Student: What is the target, and where does the antibody sit on it?

Tutor: It is molybdopterin converting factor subunit 1, from Archaea. The Fv sits against a mostly helical patch mixing hydrophobic and polar side chains. All structures and effects discussed here are a model's predictions, plausible but not measured.

Student: The target sequence is: MLLKVKYFARFRELAGKGEEDFEVGDGINVLDLKKMILNDHPLLLSYESSMIVARNDNFARDEEYLRAGDEIDFFPPVSGG
The starting Fv is: VH: QVQLKESGPGLVAPSQSLSITCTVSGFSLQIYNVNWVRQPPGKGLEWLGMIKYSGTELYNSALKSRLSISKDNSKSQVFLKMNSLHTDDTARYYCARNDRYKMDYWGQGTTLTVSS VL: DIQMTQSPASLSASVGETVTITCRASGNADNLLAWYQQKQGKSPQLLVYYADELADGVPSRFSGSGSGTQYSLKINSLQPEDFGSYYCQHEDTTSVTFGGGTKLEIK

Here is the predicted structure of the unmutated complex.
């Protein structure tokens, strides 16, 4: 299935791009995608536990399964509390 | 329980081809990458290549012309093929799960002897 | 490709001693450095990843450190089960490279 992945704020610089298409197999959840993203973008590794993920403009939990055509957005943590 | 198990021919003549199968369980090849690593007797570890979850293949540049890695996600199998074998290719061959720049689970390895 | 130079190639030590094994990278490894232990006749096992993170179940007498081009594995108070071979490993998005290995032998 094809996904649209977008990187926001500092993650654009750390990933070296603002967006990319991601082709993955069926039965993949948000946690699985996070692992794949980190395998491709090592400068994001330190944010693994603190990054914010949105699926189609809603905050996404790790357990949510992905569907073809989904947009997945990655944000750095909100600082300042 | 994450497991990897290599299966190969054991003994092969020079100039022939090697085929080794890595059968995995406890994880999905659609999520994790898999490495191939060999170790000649009494020598160190040598990385051969990797197949990514996407099917993208990476190879050790010194061996690339002789190597082919493929997989079958539905059978949970990764395949290593090496052509034009030499006696120097005698080694123990491992497959290992790759997770974010480290090899966290290894198979037991299978020994290949290249001899007449 | 970044090459890994591991030293020493062999090391003799007694139970209870503290030893240090080093790896030098030919370029910045960005802390993407792992250490593996291989006991005689066994498969390698992950000890340390990301330069200083212990893998699950690894005793606290093992520690990793370093950054940039210089990395170390330290083993405090050697136990009989610690003898064997040790390898460092670096991975980037295009390749994986092992150090040459260190054989740790009982004195």
């Amino acid at each position: 299935m094809l996904l649209k992945v977008k990187y926001f704020a500092r993650f654009r610089e750390l990933a070296g791009k603002g967006e990319e298409d991601f082709e993955v197999g069926d039965g993949i959840n948000v946690l699985d995608l996070k692992k794949m993203i980190l395998n491709d973008h090592p400068l994001l590794l330190s944010y693994e536990s603190s990054m914010i993920v949105a699926r189609n403009d809603n905050f996404a939990r790790d357990e949510e399964y992905l569907r073809a055509g989904d947009e997945i957005d990655f944000f750095p943590p909100v600082s300042g509390g | 329980q994450v497991q990897l198990k290599e299966s190969g021919p054991g003994l092969v003549a020079p100039s022939q081809s090697l085929s080794i199968t890595c059968t995995v369980s406890g994880f999905s090849l659609q999520i994790y990458n898999v490495n191939w690593v060999r170790q000649p007797p009494g020598k160190g570890l040598e990385w051969l290549g990797m197949i990514k979850y996407s099917g993208t293949e990476l190879y050790n540049s010194a061996l690339k012309s002789r190597l082919s890695i493929s997989k079958d996600n539905s059978k949970s199998q990764v395949f290593l093929k090496m052509n034009s074998l030499h006696t120097d290719d005698t080694a123990r061959y491992y497959c290992a799960r790759n997770d974010r720049y480290k090899m966290d689970y290894w198979g037991q390895g299978t020994t290949l002897t290249v001899s007449s | 490709d970044i090459q890994m130079t591991q030293s020493p190639a062999s090391l003799s030590a007694s139970v209870g001693e503290t030893v240090t094994i080093t790896c030098r990278a030919s370029g910045n490894a960005d802390n993407l450095l792992a250490w593996y232990q291989q006991k005689q006749g066994k498969s390698p096992q992950l000890l340390v990843y990301y330069a200083d993170e212990l893998a699950d179940g690894v005793p606290s007498r093992f520690s990793g450190s370093g950054s940039g081009t210089q990395y170390s594995l330290k083993i405090n108070s050697l136990q009989p089960e610690d003898f064997g071979s040790y390898y460092c490993q670096h991975e980037d998005t295009t390749s994986v490279t092992f150090g040459g290995g260190t054989k740790l032998e009982i004195k």
How do we name residues?

Tutor: Numbering is sequential along each chain, with no antibody scheme. HC and LC mark the binder's heavy and light chains, and unmarked residues are the target's. Each round builds on the best design so far, the reference.

Student: Is HC I31T a gain or a loss for binding?

Tutor: A predicted loss, so the start remains the reference. In CDR-H1, the isoleucine rests against target I28, D32 and M36, while the threonine variant has no reliable placement. A smaller, more polar side chain probably covers that partly greasy patch poorly.

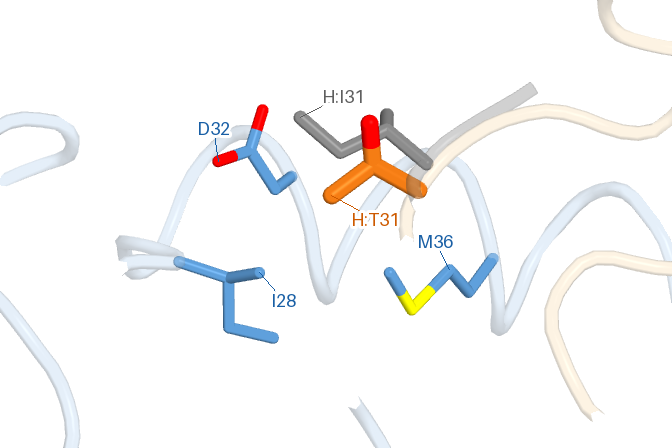
HC I31T beside target I28, D32 and M36, with the old side chain gray, the new one orange and target residues blue. Dashes in these pictures mark polar contacts in a single prediction; a bond that most other predictions lack is treated as absent in the text.

Student: Will HC Y101T let the binder engage more strongly?

Tutor: Yes, more strongly in the prediction, and it becomes the reference. This CDR-H3 tyrosine hydrogen-bonds to the backbone of L38 and N39 and lies against N39, P42 and L45. Threonine keeps only the P42 and L45 contacts, while LC D30 newly reaches L43. The loops may settle differently, but the contacts do not fully explain the gain.

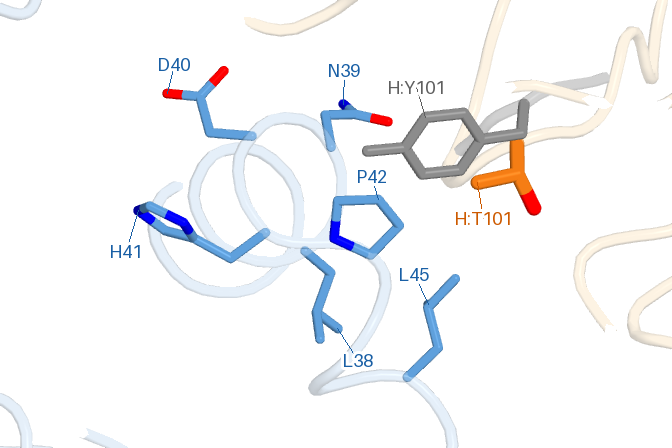
HC Y101T with target L38 through P42 and L45.

Student: Does HC E57T/T101Y bind more tightly or more loosely than the reference?

Tutor: More loosely, as modelled, so neither substitution stays. HC position 57, in CDR-H2, makes no lasting target contact with either side chain. Tyrosine recovers its backbone hydrogen bonds, but the reference's HC K52 salt bridge to D40 and LC D30 contact with L43 disappear. Given the previous round, tyrosine is the likelier cause.

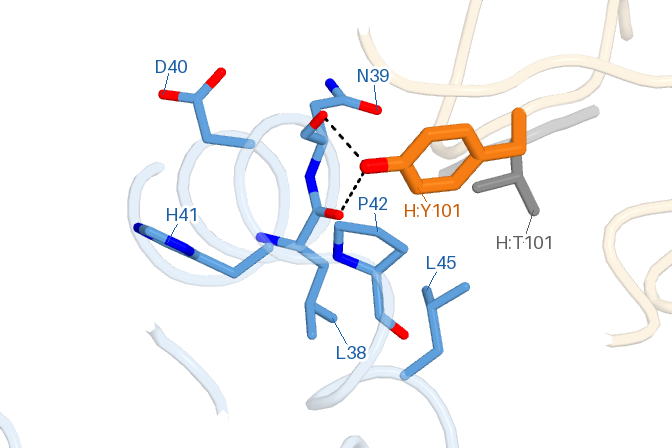
HC T101Y with target L38 through P42 and L45.

Student: Does HC T101D/LC L32P help or hurt?

Tutor: It is predicted to hurt badly and is dropped. The threonine touches P42 and L45, and the CDR-L1 leucine touches P42; the variant cannot be placed with confidence. A charge beside hydrophobic residues could be costly, as could proline's backbone restraint, and this round cannot separate them.

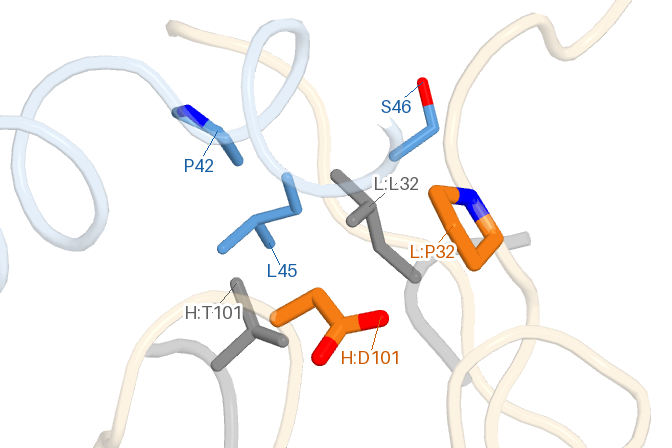
HC T101D/LC L32P near target P42, L45 and S46.

Student: Is HC Y32H/LC L32W a gain or a loss?

Tutor: A large predicted loss, and the reference stands. The tyrosine leans on K35 and hydrogen-bonds to it, while the leucine meets P42. With both replaced, the docking is uncertain. Tryptophan may crowd P42, though either substitution could be responsible.

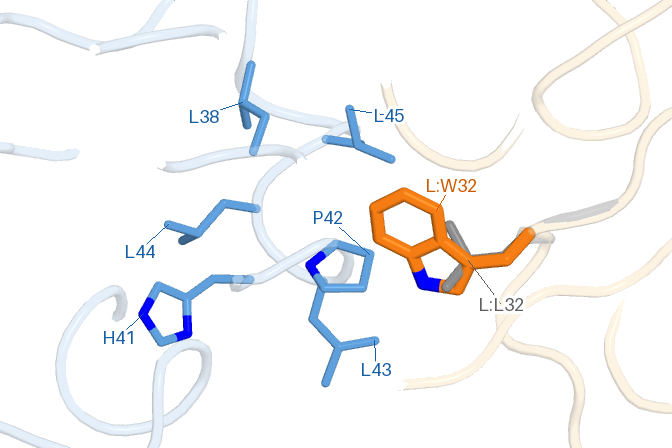
LC L32W, laid onto the earlier design's pose, near target L38 and H41 through L45.

Student: Will HC D99P make the binder engage more strongly?

Tutor: No, far less strongly by prediction, so aspartate stays. It only grazes K35 and N39, yet the proline variant has no dependable binding position. Those slight contacts explain little; proline may distort CDR-H3, whose next residues lie on the target.

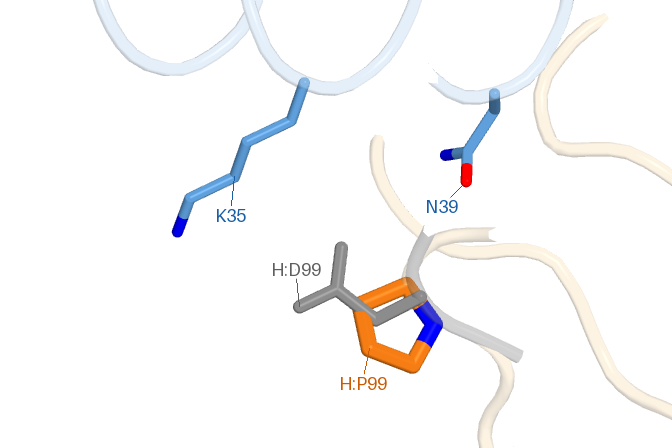
HC D99P, laid onto the earlier design's pose, near target K35 and N39.

Student: Is binding tighter or looser with HC Y53M?

Tutor: Much looser in the model, and it is set aside. This CDR-H2 tyrosine nestles against F22, M36 and D40 and hydrogen-bonds to D40. The methionine variant has no convincing fit, perhaps because methionine offers neither a flat ring nor a side-chain hydrogen-bond donor.

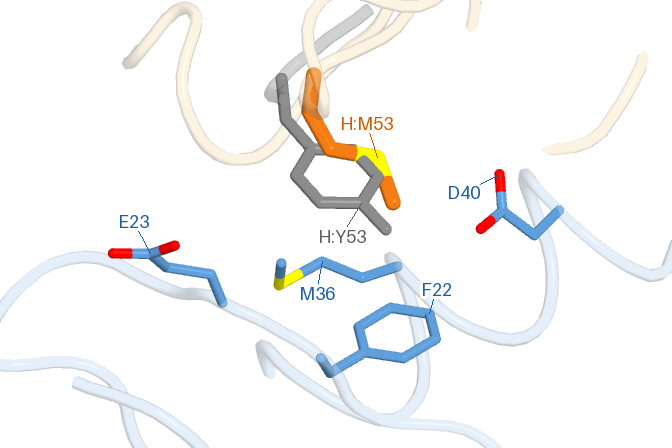
HC Y53M with target F22, E23, M36 and D40.

Student: Does LC D30L help or hurt?

Tutor: It hurts predicted binding, so aspartate remains. Both side chains touch L43 from CDR-L1. Pairing two leucines sounds favorable, but no new contact appears, and the contacts leave the loss unexplained.

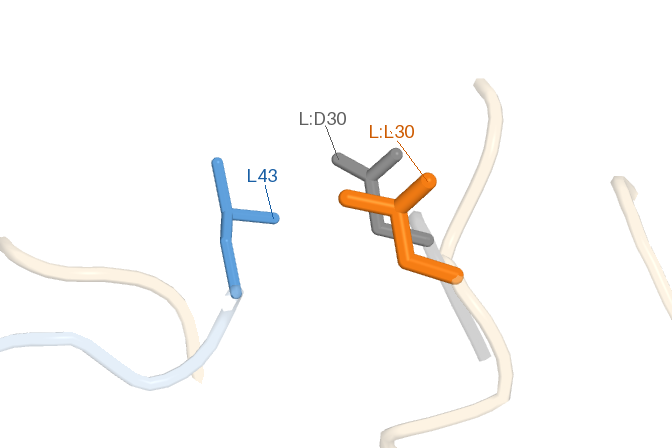
LC D30L beside target L43.

Student: Would you call LC Y50D a gain or a loss?

Tutor: A large computed loss, leaving the reference unchanged. The CDR-L2 tyrosine covers L45 and hydrogen-bonds to E48, whereas the variant's placement is unresolved. Aspartate probably covers the leucine poorly and repels the glutamate.

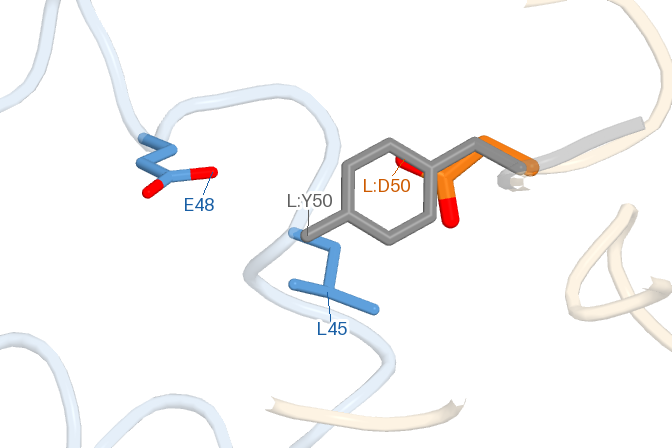
LC Y50D with target L45 and E48.

Student: Will HC Y53H let it engage more strongly?

Tutor: Yes, it is expected to, and this is the new reference. Histidine retains the F22 and M36 packing and the hydrogen bond to D40, though it no longer packs against D40. HC Q30 gains a hydrogen bond to the G25 backbone and HC I31 reaches K35, while HC K52 loses its salt bridge to D40 and HC R100 leaves K35. Set beside methionine, this suggests that a ring with a donor suits the spot, and that a smaller one seats better.

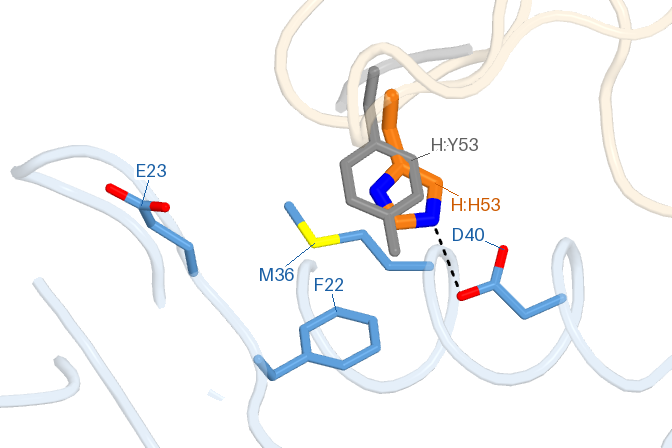
HC Y53H with target F22, E23, M36 and D40.

Student: Does HC D99E bind more tightly or more loosely than that reference?

Tutor: Far more loosely, by prediction, so it is discarded. Both acids merely brush N39, so the contacts do not explain it. Together with the proline result, it hints that aspartate supports the loop's shape.

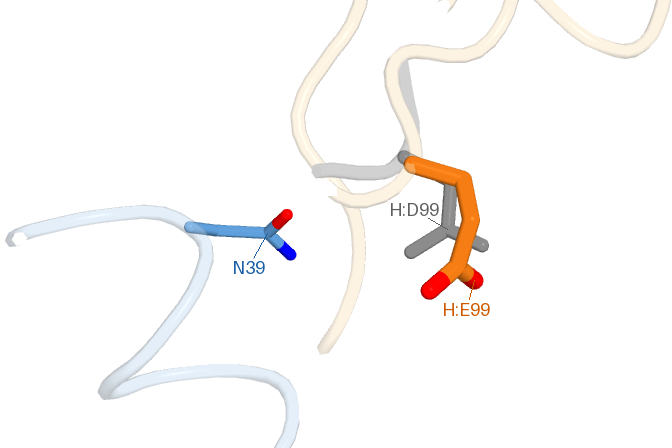
HC D99E beside target N39.

Student: Does HC N98D/T101W help or hurt?

Tutor: It helps in the model, and both substitutions enter the reference. HC position 98 hardly meets N39 before or after. Tryptophan keeps threonine's P42 and L45 contacts, spreads onto N39 and D40, and hydrogen-bonds to the L38 backbone. Elsewhere, hydrogen bonds form from the HC I31 backbone to N39 and from HC H53 to the M36 backbone, and LC T93 meets P42. HC H53 lets go of F22, and LC D30 of L43. Tryptophan's shape may suit this surface, since tyrosine shows that a ring with backbone hydrogen bonds is not enough, but neither substitution can be credited alone.

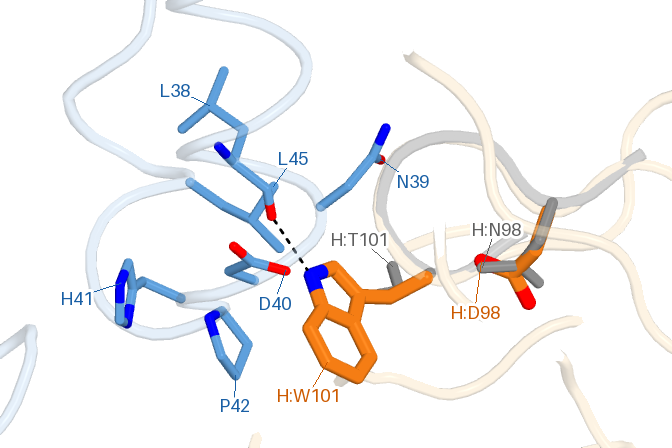
HC N98D/T101W with target L38 through P42 and L45.

Student: Is HC Y32L/R100N a gain or a loss?

Tutor: A heavy predicted loss, so neither is kept. Leucine touches K35 without tyrosine's hydrogen bond. The arginine lies along L38, L45 and E48 and forms a salt bridge with E48. Asparagine keeps L45 and the backbone hydrogen bond to N39, adding another bond to N39, but gives up L38 and E48. HC D99 gains a salt bridge to K35, while HC H53 loses its bond to the M36 backbone. Losing arginine's reach and charge is a plausible cause, though not an isolated one.

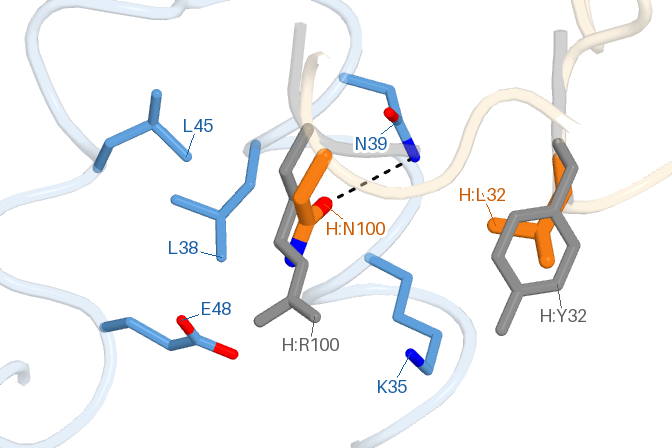
HC Y32L/R100N with target K35, L38, N39, L45 and E48.

Student: Will HC Y32N/E57T let the binder engage more strongly?

Tutor: Yes, more strongly as computed, and the pair joins the reference. Asparagine gives up tyrosine's hydrogen bond to K35 and only skims N39. HC position 57 still has no steady target contact, and HC I31 loses I28. The contacts do not account for the gain or reveal which substitution supplies it.

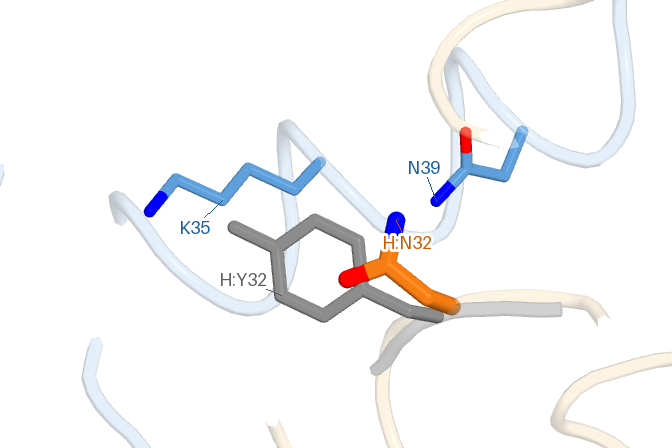
HC Y32N near target K35 and N39.

Student: Does HC D99P/LC L32I bind more tightly or more loosely?

Tutor: Much more loosely in the prediction, so the reference holds. The aspartate lightly touches N39 and the leucine rests on P42, but the variant has no trustworthy docking. Proline alone is already damaging in an earlier round, so isoleucine's own effect is unknown.

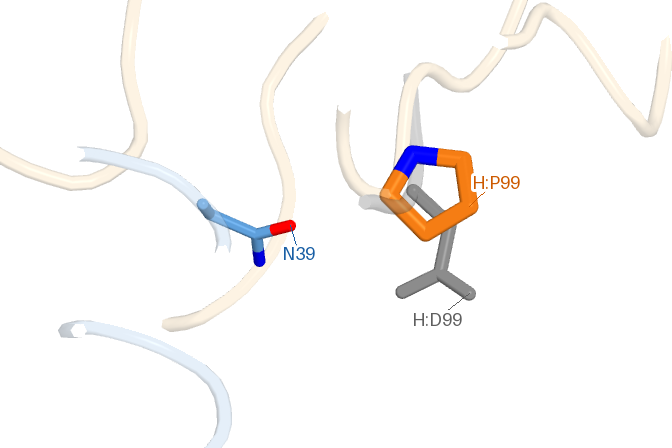
HC D99P, laid onto the earlier design's pose, near target N39.

Student: Which design is best overall?

Tutor: The one carrying HC Y32N/Y53H/E57T/N98D/Y101W, with LC unchanged. It is predicted to bind far better than the start, with a confidently modelled interface. Its sequence is: VH: QVQLKESGPGLVAPSQSLSITCTVSGFSLQINNVNWVRQPPGKGLEWLGMIKHSGTTLYNSALKSRLSISKDNSKSQVFLKMNSLHTDDTARYYCARDDRWKMDYWGQGTTLTVSS VL: DIQMTQSPASLSASVGETVTITCRASGNADNLLAWYQQKQGKSPQLLVYYADELADGVPSRFSGSGSGTQYSLKINSLQPEDFGSYYCQHEDTTSVTFGGGTKLEIK

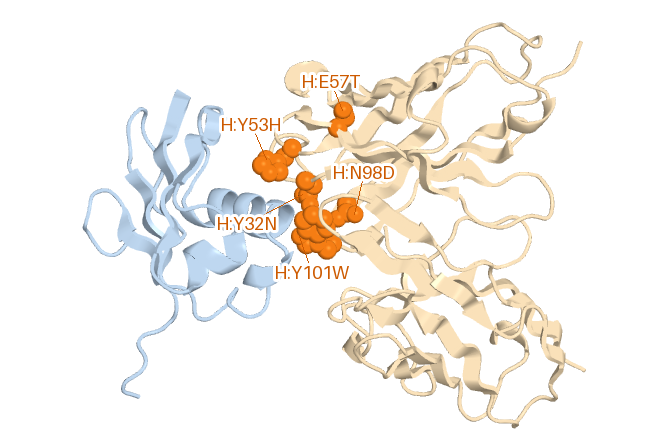
The final complex, with the target pale blue, the binder pale orange and side chains that differ from the start as orange spheres.

Student: What does this target want from a binder?

Tutor: The predictions favor hydrophobic HC I31 against D32, K35 and M36, and a compact ring with a donor at HC position 53, where the final histidine touches F22 again and hydrogen-bonds to D40 and the M36 backbone. In CDR-H3, they favor long, positive HC R100 reaching E48, and HC W101, alongside HC D98, covering N39, D40, P42 and L45. Target N39 is a hydrogen-bonding hub for HC I31, HC N33 and HC R100. LC L32 and LC T93 flank P42, and aromatic LC Y50 covers L45.

They disfavor threonine at HC position 31, methionine at HC position 53, leucine at LC position 30 and aspartate at LC position 50, beside E48. They also favor keeping HC D99 despite its slight contact, since both proline and glutamate there sharply weaken predicted binding.